Q: The target is the RNA polymerase sigma factor SigV from Bacillaceae: MDHISLVKKAINGNEKAFESLVKIESEKLYKTAFLYVGNKDDALDVLQETIYKAFISVDQVKQPQFFSTWLTKILIRTAYDVIRRRKKIVLDGKKHGSGSHASF

The starting binder is a nanobody, numbered sequentially along its chain: QVQLQESGGGLVQAGGSLRLSCAASGSSISNGYAGWYRQAPGKEREFVAAIYSSGNTDYADSVKGRFTISRDNAKNTVYLQMNSLKPEDTAVYYCAVVGYGRGFRFYWGQGTQVTVSS

Modelled complex:
């Protein structure tokens, strides 16, 4: 089955089509995540969270040919989220400095 | 294939508590992602909480401090402890699991209704 046909099915809620697309991309996505987070466990967290986020958002893909780029963007954003969470004691806030408030 | 069964929903007064369970059958879901998602009538399904293979957790802002996700790998079960419930928490709650081992496996439960009355 061609890639565009799988993407169209996934956009319409076909879970097996979505799984097939992720399996095609998974090694590359894992390696990309590893480049950002630097260890195996965090890279797996990024990949698994990416799959979750992508599944709940796949109907937002407007043009099926952009699926791989769209998925990679989610992965990169997720990698930055994981990096930020691993440094929870330094929070991004309106007032930057040690002791910035608001855990989130 | 692994099947997920949510339980623990029901009717509760505002300020009350519920504990949702998501039990897997067929295969182990240990060390994967597990998460809770909810959908209120007329609304899109939204993220509630997740627990990662690392043990880290994440929560939607609307539930942070009131809900706690946890996992018991021995029982192959994910939990969502829901305290200080509000009427806006009324929704069908879905458990989701993403396993990583021999390829990716994605699992999505049937949902359990939570109704919070004022």
């Amino acid at each position: 089955m061609d890639h565009i046909s799988l993407v169209k099915k996934a956009i319409n809620g076909n879970e097996k089509a979505f799984e097939s697309l992720v399996k095609i991309e998974s090694e590359k996505l894992y390696k990309t995540a590893f480049l950002y987070v630097g260890n195996k466990d965090d890279a797996l967290d990024v990949l698994q969270e990416t799959i979750y986020k992508a599944f709940i958002s796949v109907d937002q893909v407007k043009q099926p040919q952009f699926f791989s780029t769209w998925l990679t963007k989610i992965l990169i954003r997720t990698a930055y989220d994981v990096i930020r969470r691993r440094k929870k004691i330094v929070l991004d806030g309106k007032k930057h400095g040690s002791g910035s408030h608001a855990s989130f | 294939q692994v099947q997920l069964q949510e339980s623990g929903g029901g009717l509760v007064q505002a300020g009350g508590s519920l504990r949702l369970s998501c039990a897997a059958s067929g295969s182990s879901i240990s060390n994967g992602y597990a998460g809770w998602y909810r959908q209120a009538p007329g609304k899109e399904r939204e993220f509630v909480a997740a627990i990662y293979s690392s043990g880290n957790t994440d929560y939607a802002d609307s539930v942070k401090g009131r809900f706690t996700i946890s996992r018991d790998n021995a029982k192959n079960t994910v939990y969502l402890q829901m305290n200080s419930l509000k009427p806006e928490d009324t929704a069908v709650y879905y458990c989701a699991v993403v396993g990583y081992g021999r390829g990716f496996r994605f699992y999505w439960g049937q949902g359990t209704q939570v109704t919070v009355s004022s």

How does it sit?

A: It lies against target helices. Binder Y33, Y52, S54, N56 and D58 meet a polar patch of target D45, Q48, E49, R85 and R86. CDR3 and framework W108 cover a more hydrophobic stretch, including target V22, I51, Y52 and F55. Every structure and effect here comes from computer prediction, not measurement.

Q: The first mutant has F104Q and R105F in CDR3. Binder F104 rests on target V22 and I51, and R105 grazes E19. Briefly, what happens to binding?

A: No real effect is predicted, so the start remains the working design. Q104 only brushes target E15 and E19, and F105 finds no lasting partner. The contacts don't explain why losing the F104 packing costs so little.

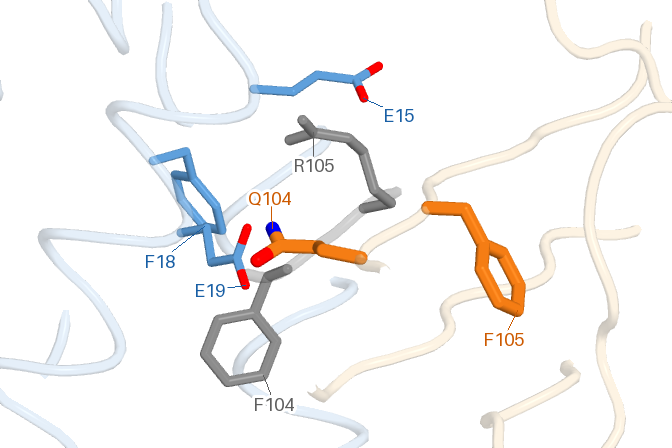
F104Q and R105F near target E15, F18 and E19, with the old binder laid onto the new pose, old side chains gray, new ones orange and target residues blue. In every panel, a dashed line is a polar contact in that particular model; some don't hold up in repeat predictions, and the text doesn't count them.

Q: Binder Y52, in CDR2, lies against target D45 and hydrogen-bonds to E49, while Y100 rests on Q48. Are Y52K and Y100L positive, negative or null for affinity?

A: Positive, the model predicts, and both enter the working design. The binder shifts, K52 forms a salt bridge with target E49 despite nearby R85, and L100 covers L44 and Q48. Charge pairing and hydrophobic packing could each help.

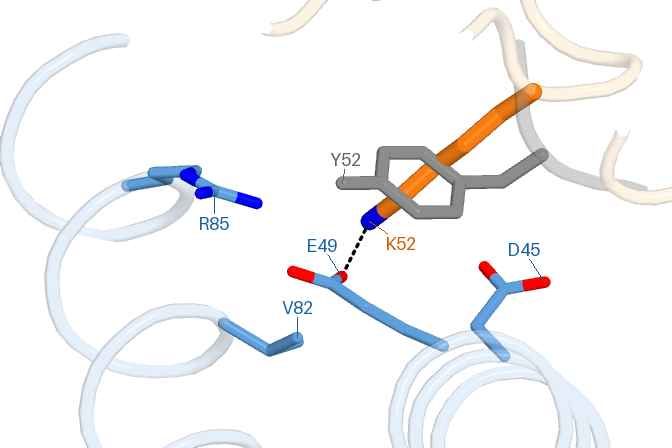
Y52K with target D45, E49, V82 and R85.

Q: Binder V98 touches target Q48, I51 and Y52, with a backbone hydrogen bond to Q48. L100 covers L44 and Q48. With V98F and L100V, would binding stay the same?

A: No, it is expected to fall sharply, and no reliable pose emerges. The shorter valine may fail to reach target L44, or the ring may fit poorly here.

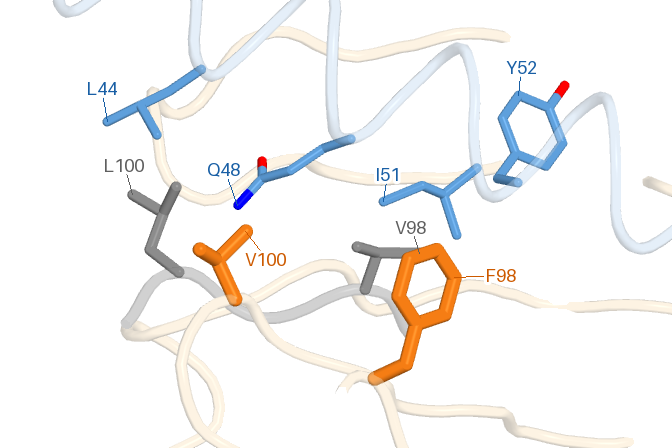
V98F and L100V with target L44, Q48, I51 and Y52.

Q: In CDR1, binder Y33 lies on target Q48, E49 and Y52, and the G35 backbone bonds to that tyrosine. G103 skims K23. How would you characterise Y33I, G35S and G103L?

A: Unfavourable: predicted binding suffers. The pose moves, I33 keeps target Q48 and Y52 but loses E49, and neither S35 nor L103 holds a contact. Losing the backbone bonds from binder positions 35 and 36 to target Y52 may be the cost.

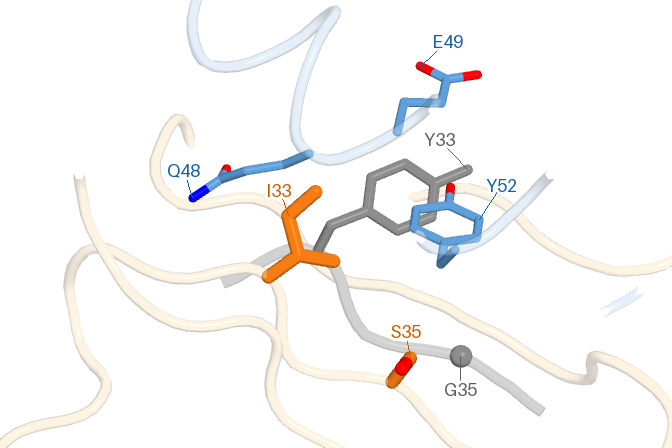
Y33I and G35S with target Q48, E49 and Y52.

Q: Take Y33R, G99N and F106Y. Binder Y33 covers target Q48, E49 and Y52, G99 grazes Q48, and F106 sits on F18 and F55. What do they do to binding?

A: They greatly impair it in the prediction, leaving no trustworthy pose. Burying a charge or a hydroxyl against the target's aromatic rings could be costly.

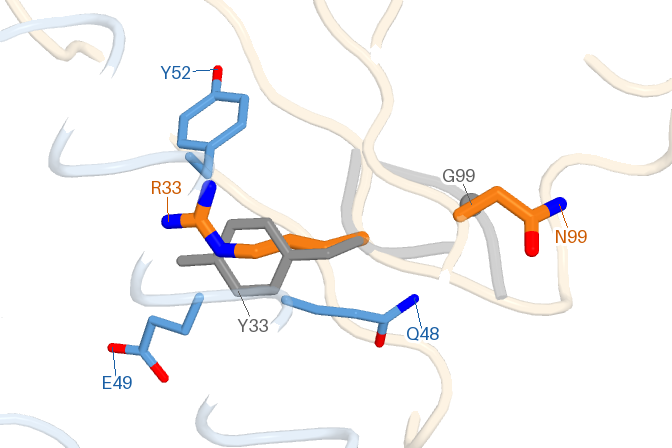
Y33R and G99N with target Q48, E49 and Y52, the mutant laid onto the working design's pose.

Q: The binder's G35 backbone bonds to target Y52, K52 pairs with E49, and F106 touches F18 and F55. How do G35F, K52Y and F106L rate for affinity?

A: Negative, according to the model. In a shifted pose, F35 packs against target Y52, and L106 against F18 and I51. The restored binder tyrosine meets D45 and hydrogen-bonds to E49. Losing the salt bridge and several backbone bonds may outweigh the new packing.

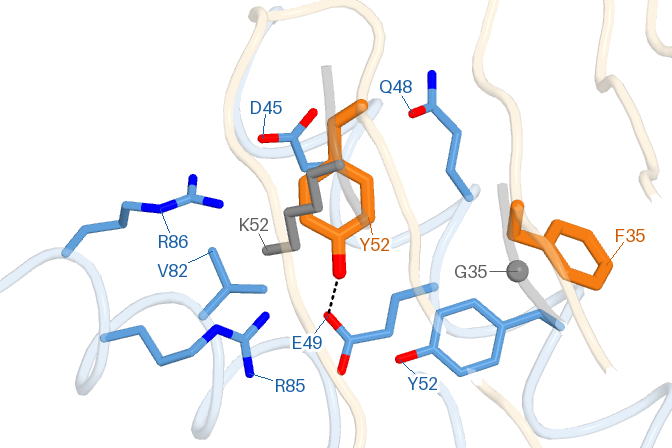
K52Y and G35F with target D45, Q48, E49, Y52, V82, R85 and R86.

Q: Would binding be unchanged with Y33E, K52R and F106L? Binder Y33 and K52 both meet target E49, and F106 lies on F18 and F55.

A: No, a steep decrease is predicted, with no dependable pose. Glutamate at 33 would sit beside target E49, so repulsion is a plausible contributor.

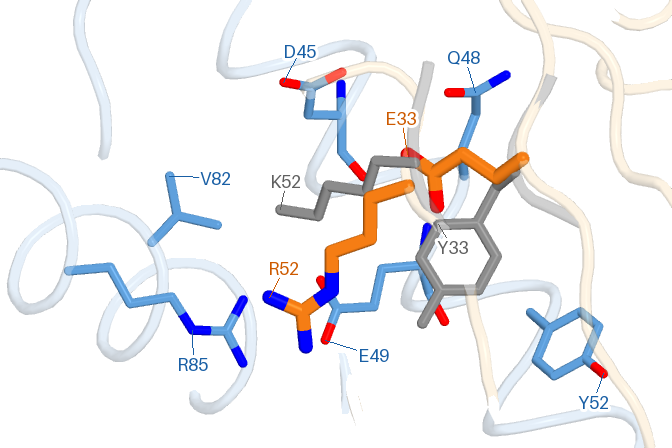
Y33E and K52R with target D45, Q48, E49, Y52, V82 and R85, the mutant laid onto the working design's pose.

Q: Binder G32 brushes target Q48, Y33 covers Q48, E49 and Y52, and S54 now has no stable partner. What is the effect of G32N, Y33V and S54D?

A: Favourable: modelled binding improves, and this becomes the working design. The pose adjusts, and V33 keeps the tyrosine's partners while adding a backbone bond to target Q48, which N32 merely grazes. D54 forms salt bridges with target R85 and R86, which probably offset its nearness to E49. No single replacement can take the credit.

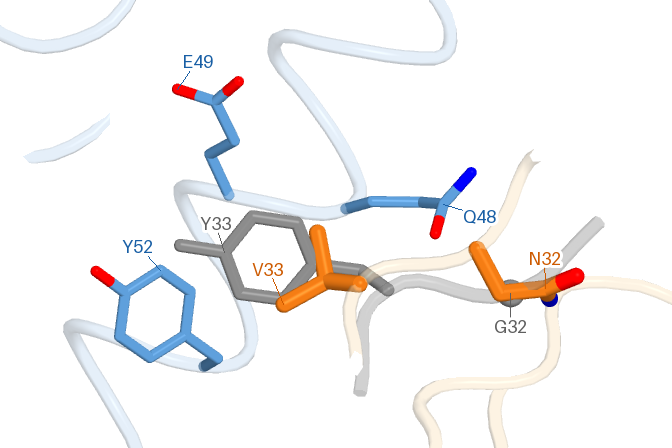
Y33V and G32N with target Q48, E49 and Y52.

Q: Binder S53 hydrogen-bonds to target D45, F104 rests on I51, and R105 skims E19. In brief, how do S53T, F104Q and R105F affect binding?

A: They are predicted to improve it, and all are carried forward. T53 keeps the bond and adds packing on target D45. Q104 hardly touches the target, but F105 spreads over E19, V22, K23 and I51, its backbone bonding to E19. That CDR3 pair made no difference in the starting design, so either the altered pose lets the ring settle or T53 supplies the gain.

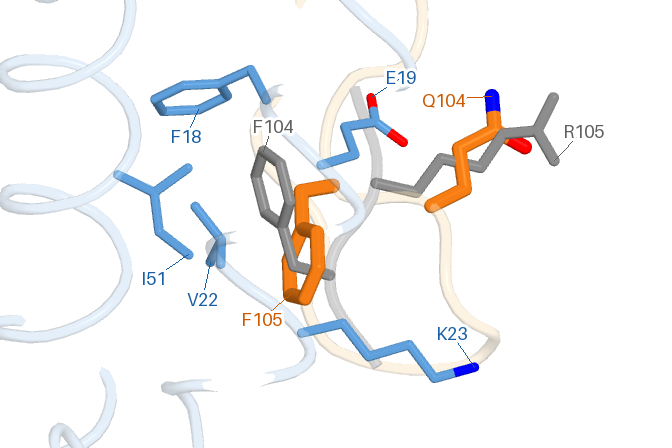
R105F and F104Q with target F18, E19, V22, K23 and I51.

Q: Binder T53 bonds to target D45, L100 covers L44, L47 and Q48, and F106 touches F18, I51 and F55, its backbone bonding to E19. Where would you rate T53I, L100F and F106G?

A: Strongly negative for predicted affinity, with no credible pose. Isoleucine lacks the bonding hydroxyl and glycine removes a hydrophobic side chain, either of which might be responsible.

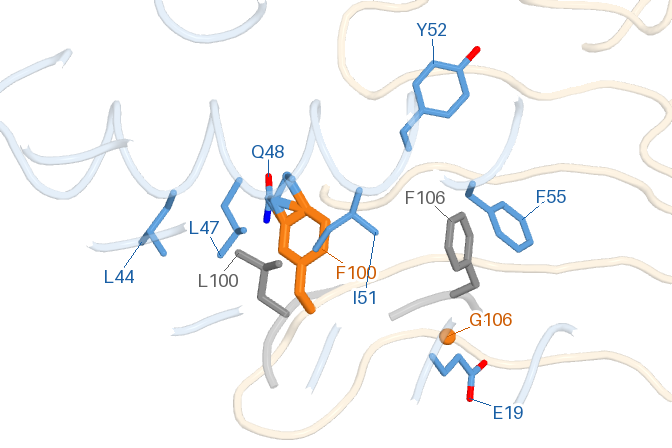
L100F and F106G with target E19, L44, L47, Q48, I51, Y52 and F55.

Q: The binder's N31 backbone bonds to target Q48, and V98 touches Q48 and I51. If N31G and V98Y were the only differences, would binding hold steady?

A: No, it is computed to decrease. G31 preserves the backbone bond, while Y98 trades target Q48 and I51 for Y52. The ring may be poorly seated in these surroundings, or glycine may loosen CDR1.

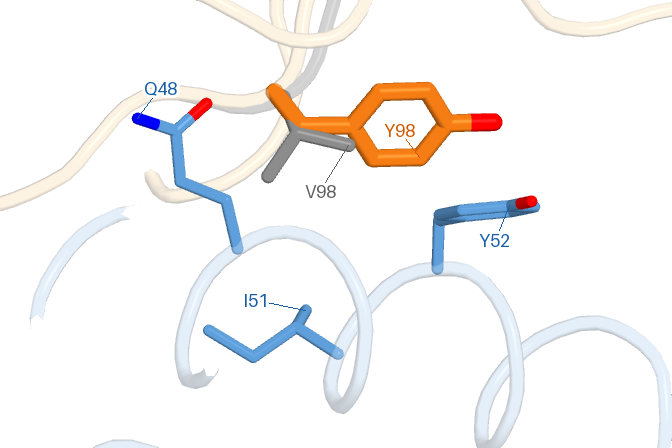
V98Y with target Q48, I51 and Y52.

Q: Binder V33 meets target Q48 and Y52, T53 bonds to D45, and F106 contacts F18, E19, I51 and F55. Characterise V33P, T53D and F106W.

A: Very unfavourable for predicted binding, and the model cannot place the binder with confidence. Proline has no backbone NH to offer, aspartate would face acidic target D45, and tryptophan may be too bulky.

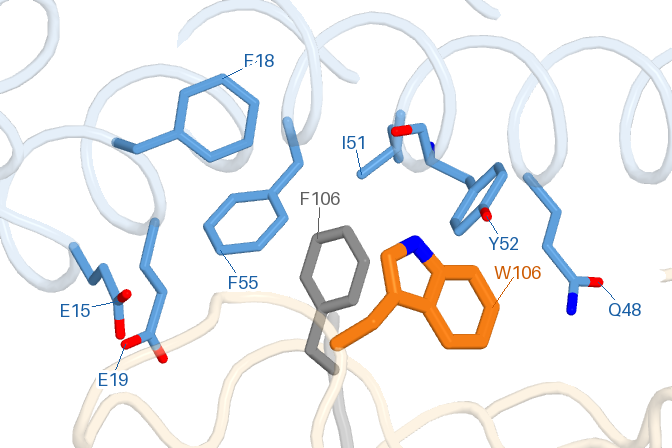
F106W with target E15, F18, E19, Q48, I51, Y52 and F55.

Q: Binder N32 grazes target Q48, V33 bonds to it and touches Y52, and L100 covers L44, L47 and Q48. What happens with N32V, V33Y and L100V?

A: Expected binding is badly impaired, and the pose becomes uncertain. Tyrosine served at 33 earlier but may no longer fit the shifted interface, and valine at 100 again accompanies a large loss.

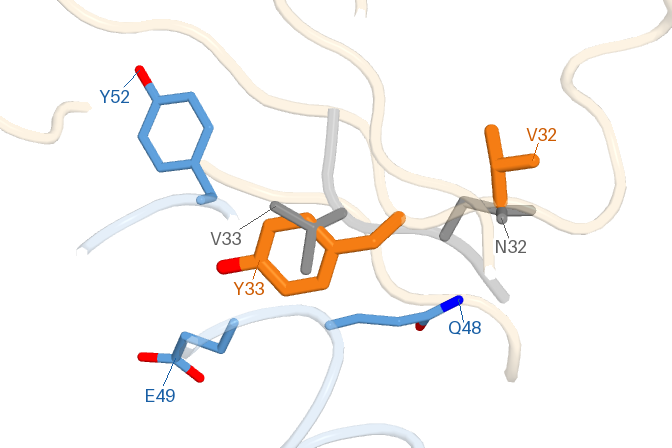
V33Y and N32V with target Q48, E49 and Y52.

Q: Binder K52 lies against target E49 and R85, V98 against Q48 and I51, and F105 across E19, V22, K23 and I51. Are K52L, V98F and F105R positive, negative or null?

A: Heavily negative in the prediction, without a convincing pose. Removing both the charge beside target E49 and the ring over V22 and I51 may undermine both ends of the interface.

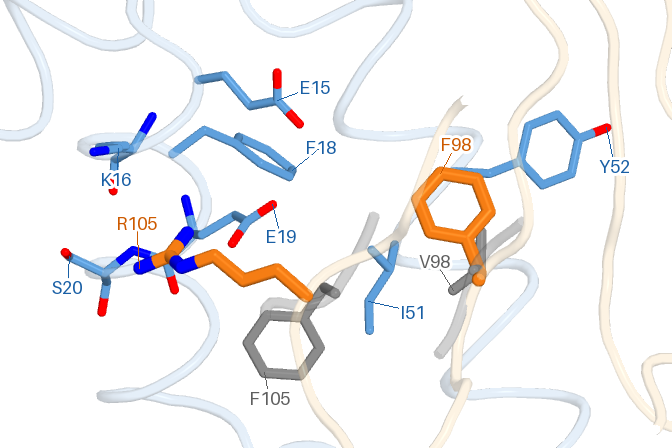
V98F and F105R with target E15, K16, F18, E19, S20, I51 and Y52, the mutant laid onto the working design's pose.

Q: Binder N32 skims target Q48, V98 touches Q48 and I51, and F106 packs against F18, I51 and F55. Would N32R, V98D and F106I leave binding as it is?

A: No, modelled binding drops greatly and no firm pose remains. Burying aspartate against hydrophobic target I51 is a likely penalty.

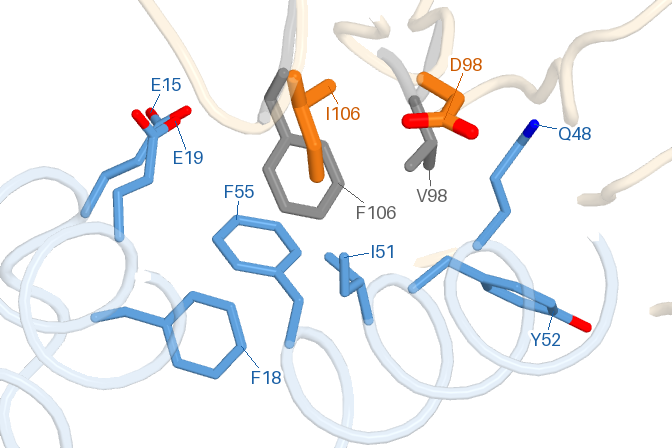
F106I and V98D with target E15, F18, E19, Q48, I51, Y52 and F55, the mutant laid onto the working design's pose.

Q: From those same V98 and F106 contacts, with binder G99 holding none, how would you describe V98Y, G99S and F106I?

A: Favourable: predicted binding improves, and all are kept. Y98 spans target Q48, I51, Y52 and F55. I106 touches E15 and F55 and retains the backbone bond to E19, while S99 has no lasting contact. Binder T53 gains hydrogen bonds to target E49. Since V98Y and F106I each appeared in poorer mutants, the smaller residue at 106 may be making room for the ring at 98.

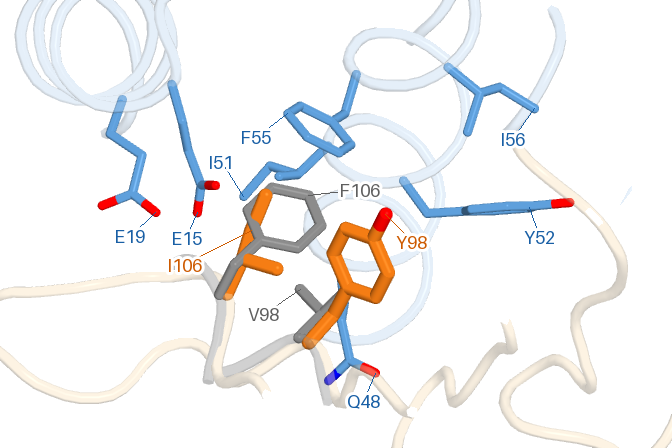
F106I and V98Y with target E15, E19, Q48, I51, Y52, F55 and I56.

Q: Which design is best overall?

A: That last mutant, with a confidently modelled interface and predicted binding far better than the start: QVQLQESGGGLVQAGGSLRLSCAASGSSISNNVAGWYRQAPGKEREFVAAIKTDGNTDYADSVKGRFTISRDNAKNTVYLQMNSLKPEDTAVYYCAVYSLGRGQFIYWGQGTQVTVSS

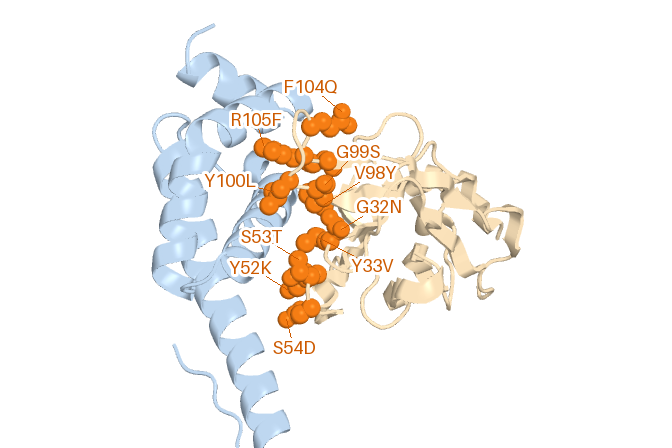
The whole final complex, with the target pale blue, the binder pale orange and side chains that differ from the start as orange spheres.

Q: What does this target want from a binder?

A: The predictions favour hydrophobic cover from CDR3: leucine at 100 over target L44 and L47, phenylalanine at 105 over V22 and I51, and tyrosine at 98 together with isoleucine at 106 around F55. Framework Y37, F47 and W108 extend that cover across target Y52, F55 and I56.

At the polar patch, they favour compact valine at 33 against target Q48 and Y52, lysine at 52 near E49, threonine at 53 beside D45 and E49, and aspartate at 54 facing R85 and R86.

They argue against charges at binder 33 or 98, an acid at 53, shortening L100, and replacing G35. These lessons come from combined replacements, so each side chain is best judged with its neighbours.